Scientist: The target is the DUF4296 domain-containing protein from unclassified Candidatus Cardinium.

Target sequence: MKKYTTLFFTLLFLGIGKLEPIASTTTKATPKVINEILFVNILRDIELLNAWIANKNLPKETADIVYAQHYQAILSLYQVDQKKFEESIAFYLKHSLERATKVYEQTSIAIEALL

Starting nanobody: QVQLVESGGGLVQAGGSLRLSCAASGFTISNSFTYWYRQAPGKEREWVAAISPGDDDTRYADSVKGRFTISRDNAKNTVYLQMNSLKPEDTAVYYCNVLTLRPFRGLGDYWGQGTQVTVSA

Backbone model:
């Protein structure tokens, strides 16, 4: 439970800052990744959840539990398991600046469309 | 389409009880997190209680633990706040808040209009 909460609180700050080529060259068990549109929808919902938590004045323990419960519900809604989501984070956000830039831009657009 | 209607507020003497209701329409409340907040005059809105979907995990602010109970009636699509041993400090407008998951439409953050609770000394 807390592991997921901690991971999500740090994901958004790390994704843009990590620039490595897809060292396509290296390894590859090519991760089975979710498609870009679905990944963007999940990031949007996580970003909205982070913003919601920040504005609800919940005690920290309650906030961590609520975040973890909502995080799991978001993944279940889109039928994505935790491992596949983590591999997708690496693929879209940590291994290519070009992909990370595109995904964050699309996520911002998706959030603005709701506002 | 989503609507939350609070009811059950009123004037009560200290030590008394009230039961607030939050009736939902346009979605299934048992699939959502439901929160009670309150706002006293001149103060920021503060969290009071929460109930989770599915497993009915309930949580309370320290100021109300042991006196307030949140519950859900899935057949009536309604969440309740039973308030016992009321104190003048509990005087506030009480708001129902629901956070829903909506496929491809983002999170829905919905609020009722509020119901006044006044506790006289």
């Amino acid at each position: 439970m807390k592991k997921y909460t901690t991971l999500f609180f740090t994901l958004l700050f790390l994704g843009i800052g990590k620039l490595e080529p897809i060292a396509s060259t290296t390894t590859k068990a090519t991760p089975k990744v979710i498609n870009e549109i679905l990944f963007v929808n999940i990031l949007r919902d996580i970003e909205l959840l982070n913003a919601w938590i920040a504005n609800k004045n919940l005690p920290k323990e309650t906030a961590d539990i609520v975040y973890a419960q909502h995080y799991q519900a978001i993944l279940s809604l889109y039928q994505v398991d935790q491992k596949k989501f983590e591999e997708s984070i690496a693929f879209y956000l940590k291994h290519s600046l070009e992909r990370a830039t595109k995904v964050y831009e699309q996520t911002s657009i998706a959030i603005e469309a709701l506002l | 389409q989503v609507q939350l209607v609070e009811s059950g507020g009123g004037l009560v003497q200290a030590g008394g009880s009230l039961r607030l209701s939050c009736a939902a329409s346009g979605f299934t409340i048992s699939n959502s997190f439901t929160y009670w907040y309150r706002q006293a005059p001149g103060k920021e809105r503060e969290w009071v209680a929460a109930i989770s979907p599915g497993d009915d995990d309930t949580r309370y602010a320290d100021s109300v633990k042991g006196r307030f109970t949140i519950s859900r009636d899935n057949a009536k699509n309604t969440v309740y706040l039973q308030m016992n041993s009321l104190k003048p400090e509990d005087t506030a407008v009480y708001y129902c808040n629901v956070l829903t998951l909506r496929p491809f439409r983002g999170l829905g953050d919905y609020w009722g209009q509020g119901t006044q609770v006044t506790v006289s000394a």

Colleague: All structures and binding outcomes here are computed predictions, with nothing measured.

Scientist: Numbering straight along each chain, the first step is Leu99→Phe/Pro103→Val in the binder's CDR3. What happens?

Colleague: Leu99 rests against the target's Trp52 and His70, and Pro103 against its Leu77. The pair ranks far worse than the starting design, our incumbent. No reliable pose emerges. Phenylalanine may be too bulky beside those two rings, but this step cannot separate the changes.

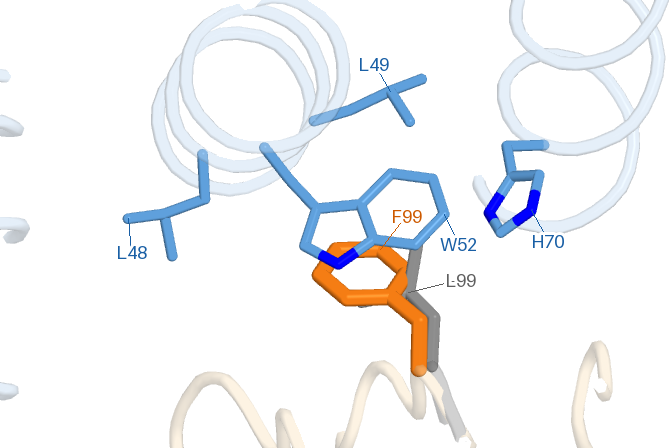
Leu99→Phe near the target's Trp52 and His70, with the old side chain gray, the new one orange and target residues blue. Throughout, dashed lines are the polar contacts of just the one model drawn; the text goes by what most predictions agree on, which may be fewer bonds.

Scientist: What about Asn97→Leu, also in CDR3?

Colleague: Asn97 only grazes the target's Trp52 and Lys56. With leucine, the modelled interaction gets much weaker, and the binder's placement becomes uncertain. Perhaps the spot beside that lysine needs a polar group, which leucine lacks.

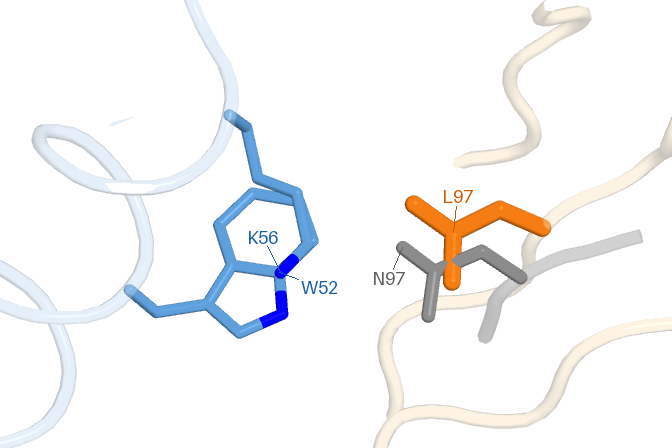
Asn97→Leu beside the target's Trp52 and Lys56.

Scientist: And Phe33→Tyr/Asn97→Leu?

Colleague: Phe33, in CDR1, lies against the target's Gln69 and His70, while Asn97 has the same light contacts. This ranks far worse too, with no dependable pose. Leu97 alone could account for that, so we learn only that tyrosine does not rescue it.

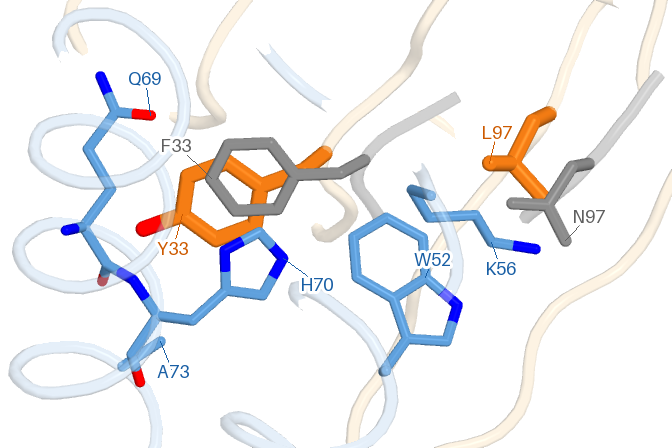
Phe33→Tyr/Asn97→Leu with the target's Trp52, Lys56, Gln69 and His70.

Scientist: How does Phe33→Ile do by itself?

Colleague: It removes the ring that meets the target's Gln69 and His70, and the modelled interaction gets weaker. The new contacts are too uncertain to read. In this version of the binder, the smaller, branched side chain may fill the space less well.

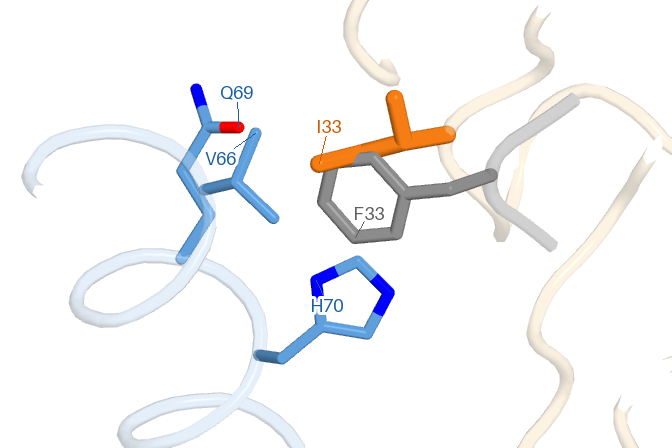
Phe33→Ile near the target's Val66, Gln69 and His70.

Scientist: What does Arg59→Gln do in CDR2?

Colleague: Arg59 leans on the target's Ile65. The ranking is essentially unchanged, so the incumbent stays. Glutamine touches the target's Thr62 instead, suggesting that a positive charge is dispensable here.

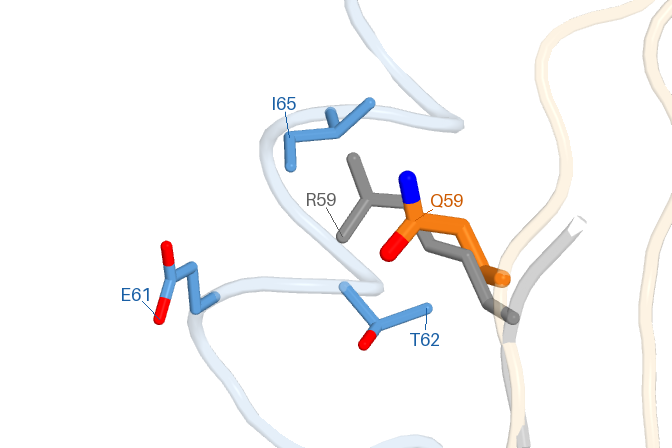
Arg59→Gln beside the target's Glu61, Thr62 and Ile65.

Scientist: Next is Phe33→Tyr/Leu107→Arg. How does it compare?

Colleague: Phe33 meets the target's Gln69 and His70, and Leu107 in CDR3 nestles against its Leu48 and Leu49. The variant ranks worse and has no trustworthy pose. Putting a charge against two leucines is plausibly costly, though the tyrosine may contribute.

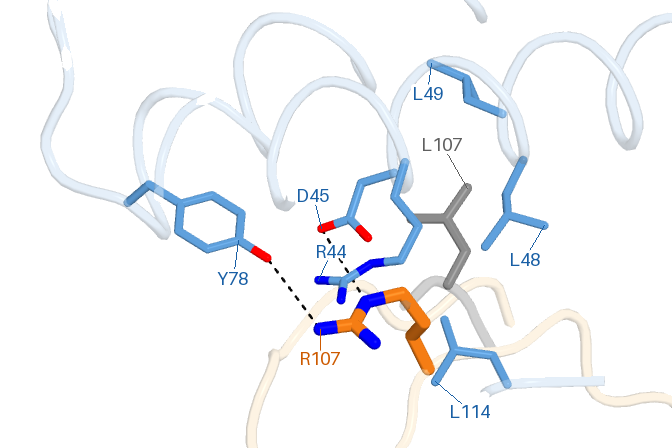
Leu107→Arg among the target's Arg44, Asp45, Leu48 and Leu49.

Scientist: And next door, Gly106→Gln?

Colleague: Gly106 just brushes the target's Arg44, Asp45, Leu48 and Leu114. Glutamine makes the modelled interaction weaker, and the binder cannot be placed reliably. The loop may need glycine's small size or its backbone freedom.

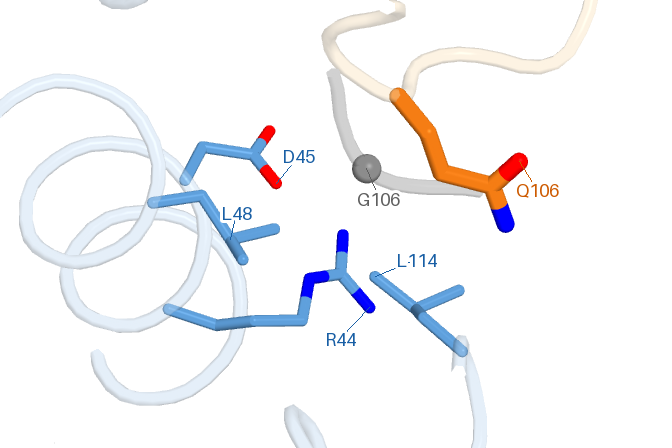
Gly106→Gln near the target's Arg44, Asp45, Leu48 and Leu114.

Scientist: What comes of Phe104→Trp/Asp109→Gln in CDR3?

Colleague: Phe104 sits against the target's Asn41 and Tyr78, with a backbone hydrogen bond to the latter. Asp109 touches and hydrogen-bonds to the target's Trp52 and forms a salt bridge with its Lys56. Together the changes rank far worse, leaving the pose unresolved. Tryptophan may crowd its site, and neutral glutamine cannot make a salt bridge, so either could be responsible.

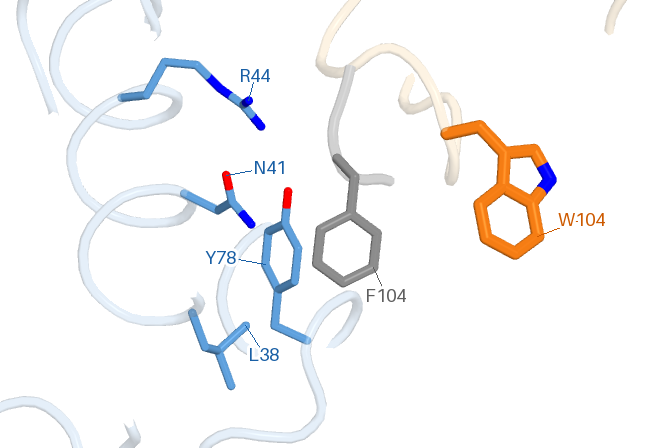
Phe104→Trp, laid onto the earlier design's pose, near the target's Asn41 and Tyr78.

Scientist: How about Gly106→Arg?

Colleague: This replaces the glycine that skims the target's Arg44, Asp45, Leu48 and Leu114, and the design ranks worse. Arginine reaches Leu114, while the binder's Phe33 and Tyr35 gain contact with the target's Val66 and Leu58, respectively. However, the binder's Trp47 loses the target's Thr62, and Phe104 loses both its contact with Asn41 and its backbone bond to Tyr78. Those losses seem to outweigh the gains.

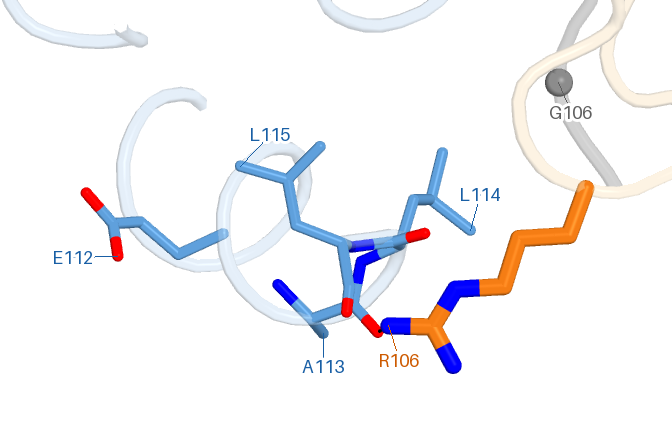
Gly106→Arg, with the old binder laid onto the new pose, near the target's Ala113, Leu114 and Leu115.

Scientist: What happens with Ser52→Phe/Gly106→Lys?

Colleague: The binder's Ser52, in CDR2, scarcely reaches the target's Gln69, and Gly106 has only its glancing contacts. The modelled interaction gets weaker, with no clear pose. Both changes add bulk where room may be limited, but their effects cannot be separated.

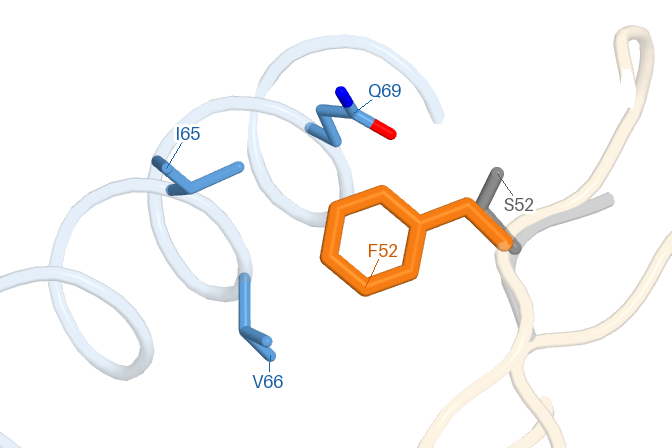
Ser52→Phe beside the target's Ile65, Val66 and Gln69.

Scientist: And Gly106→Ser?

Colleague: That puts a small side chain where glycine grazes the target's Arg44, Asp45, Leu48 and Leu114. It also ranks worse. Serine touches Leu114, but the binder's Phe104 again loses its contact with Asn41 and its backbone bond to Tyr78. Since small and large replacements both suffer, glycine probably permits a loop shape that seats Phe104.

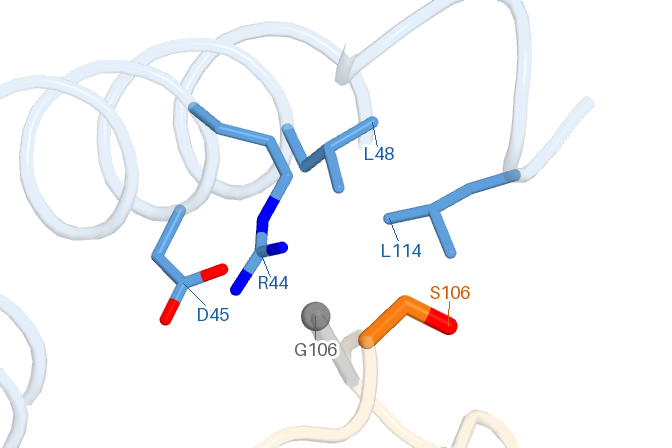
Gly106→Ser with the target's Arg44, Asp45, Leu48 and Leu114.

Scientist: What does Pro103→Val do alone?

Colleague: Pro103 rests on the target's Leu77, and valine gives a weaker modelled interaction. It still touches Leu77, so the contacts do not explain the drop.

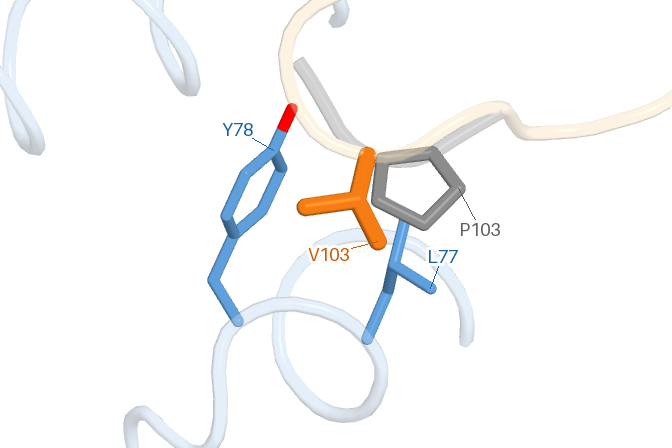
Pro103→Val near the target's Leu77 and Tyr78.

Scientist: And Pro103→Lys?

Colleague: Starting from the same proline against the target's Leu77, this ranks better and becomes the incumbent. Lys103 keeps Leu77 and also reaches the target's Tyr78. Its long hydrocarbon stem may cover surface that proline and valine are too short to reach.

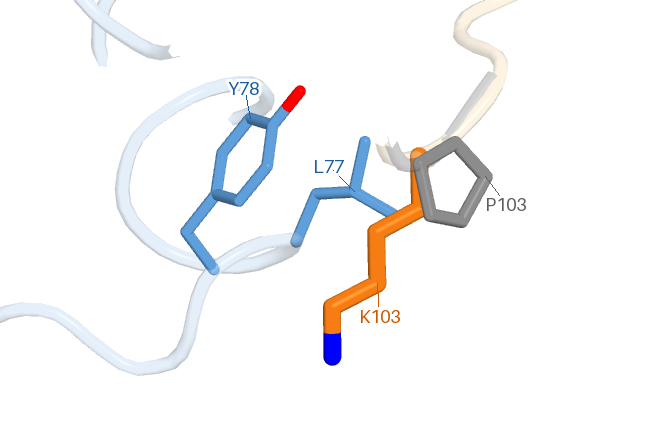
Pro103→Lys near the target's Leu77 and Tyr78.

Scientist: With Lys103 in place, what about Arg105→Lys?

Colleague: Arg105, in CDR3, makes only faint contact with the target's Arg44 and Leu114. The modelled interaction gets stronger, and Lys105 is carried forward. It keeps the positive charge and the same faint contacts, which offer no explanation for the gain.

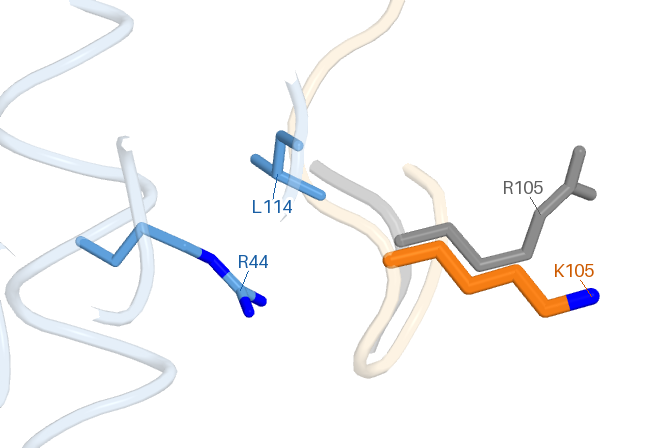
Arg105→Lys beside the target's Arg44 and Leu114.

Scientist: How does Phe33→Ile/Thr100→Ile fare?

Colleague: In the incumbent, Phe33 touches the target's Gln69, His70 and Ala73, while Thr100 in CDR3 has no consistent target contact. The pair ranks far better, and both changes are kept. Ile33 lies against the target's Val66, Gln69 and His70, and Ile100 still has no steady partner. The binder's Ser52 gains a hydrogen bond to Gln69, although the target's Lys56 loses its salt bridge with Asp109 and its contact with the binder's Trp111.

Ile33 alone ranks worse in the starting design, so its value appears to depend on context. Ile100 might reshape the loop, or the new lysines might matter, but neither isoleucine can take the credit alone.

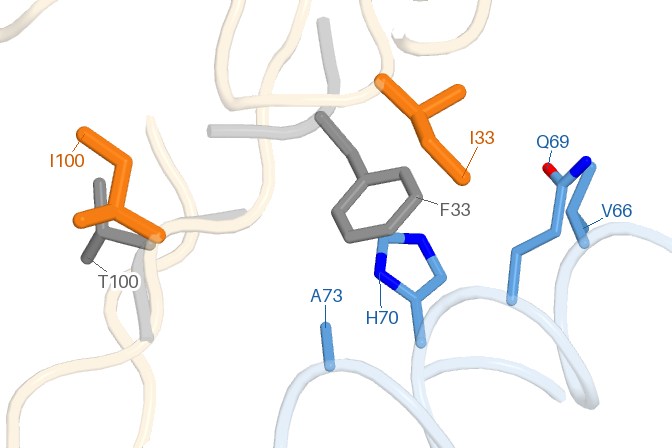
Phe33→Ile/Thr100→Ile with the target's Val66, Gln69, His70 and Ala73.

Scientist: What about Tyr35→Phe/Leu101→Ile?

Colleague: Tyr35, in CDR1, presses against the target's Trp52 and Val66 and hydrogen-bonds to its His70. Leu101, in CDR3, meets the target's Ala73 and Ile74. The modelled interaction becomes much weaker, so the incumbent stands.

Both new residues keep that packing, with Phe35 adding the target's Leu58 and Ile101 its His70 and Leu77. The binder's Arg59 also gains a salt bridge to Glu61. Yet the hydroxyl's bond to His70 is gone, as is a hydrogen bond from the binder's Asp57 to Gln69. These bonds may matter more than the added contacts, though neither change is isolated.

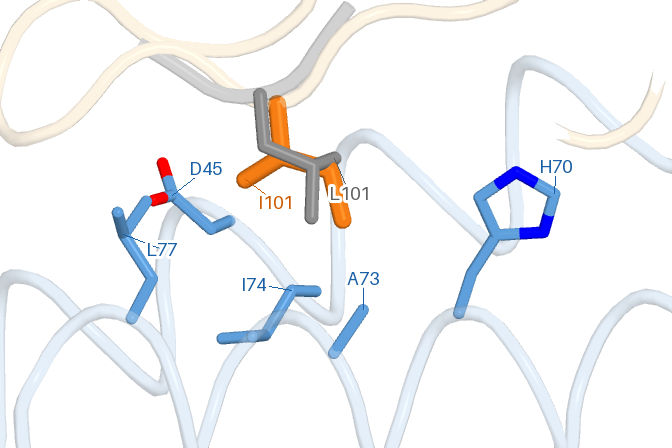
Leu101→Ile among the target's His70, Ala73, Ile74 and Leu77.

Scientist: And Lys105→Arg?

Colleague: Lys105 lightly brushes the target's Arg44 and Leu114. Restoring arginine leaves the ranking about level, so lysine stays. The contacts remain marginal, and the earlier preference for lysine seems to depend on the surrounding sequence.

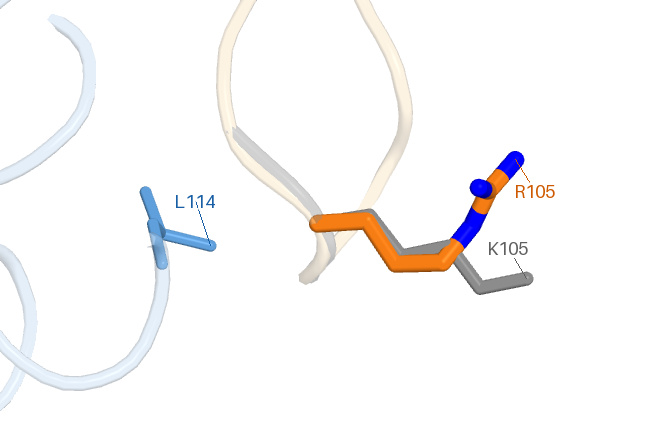
Lys105→Arg beside the target's Leu114.

Scientist: Which design is best overall?

Colleague: The one carrying Phe33→Ile/Thr100→Ile/Pro103→Lys/Arg105→Lys. It ranks far better than the start, and its interface is predicted with confidence.

Final nanobody: QVQLVESGGGLVQAGGSLRLSCAASGFTISNSITYWYRQAPGKEREWVAAISPGDDDTRYADSVKGRFTISRDNAKNTVYLQMNSLKPEDTAVYYCNVLILRKFKGLGDYWGQGTQVTVSA

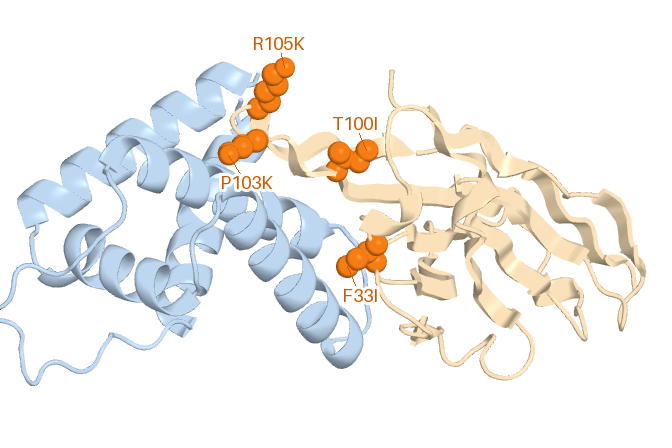
The whole final complex, with the target pale blue, the binder pale orange and side chains that differ from the start as orange spheres.

Scientist: So what does this target want from a binder?

Colleague: The predictions favor hydrophobic side chains along its helices: the binder's Leu99 against Trp52 and His70, Leu101 against Ala73 and Ile74, Phe104 against Asn41 and Tyr78, and Leu107 against Leu48 and Leu49. They also favor a long side chain at 103, such as lysine reaching Leu77 and Tyr78, and Ile33 in the company of Ile100. From the framework, Tyr37 holds the target's Lys56, and Trp47 covers its Leu58, Pro59 and Thr62.

Polar groups complete the modelled interface. The binder's Tyr35 hydrogen-bonds to His70, its Ser52 and Asp57 to Gln69, its Asn97 to Lys56, and its Asp109 to Trp52. Binder positions 59 and 105 look more tolerant.

The clearest things to avoid, by these predictions, are replacing Gly106 and putting leucine at 97 or valine at 103. Extra bulk at 52, 99 or 104, a charge at 107, and loss of Tyr35's hydroxyl or Asp109's charge also look unfavorable, though that evidence comes only from paired changes.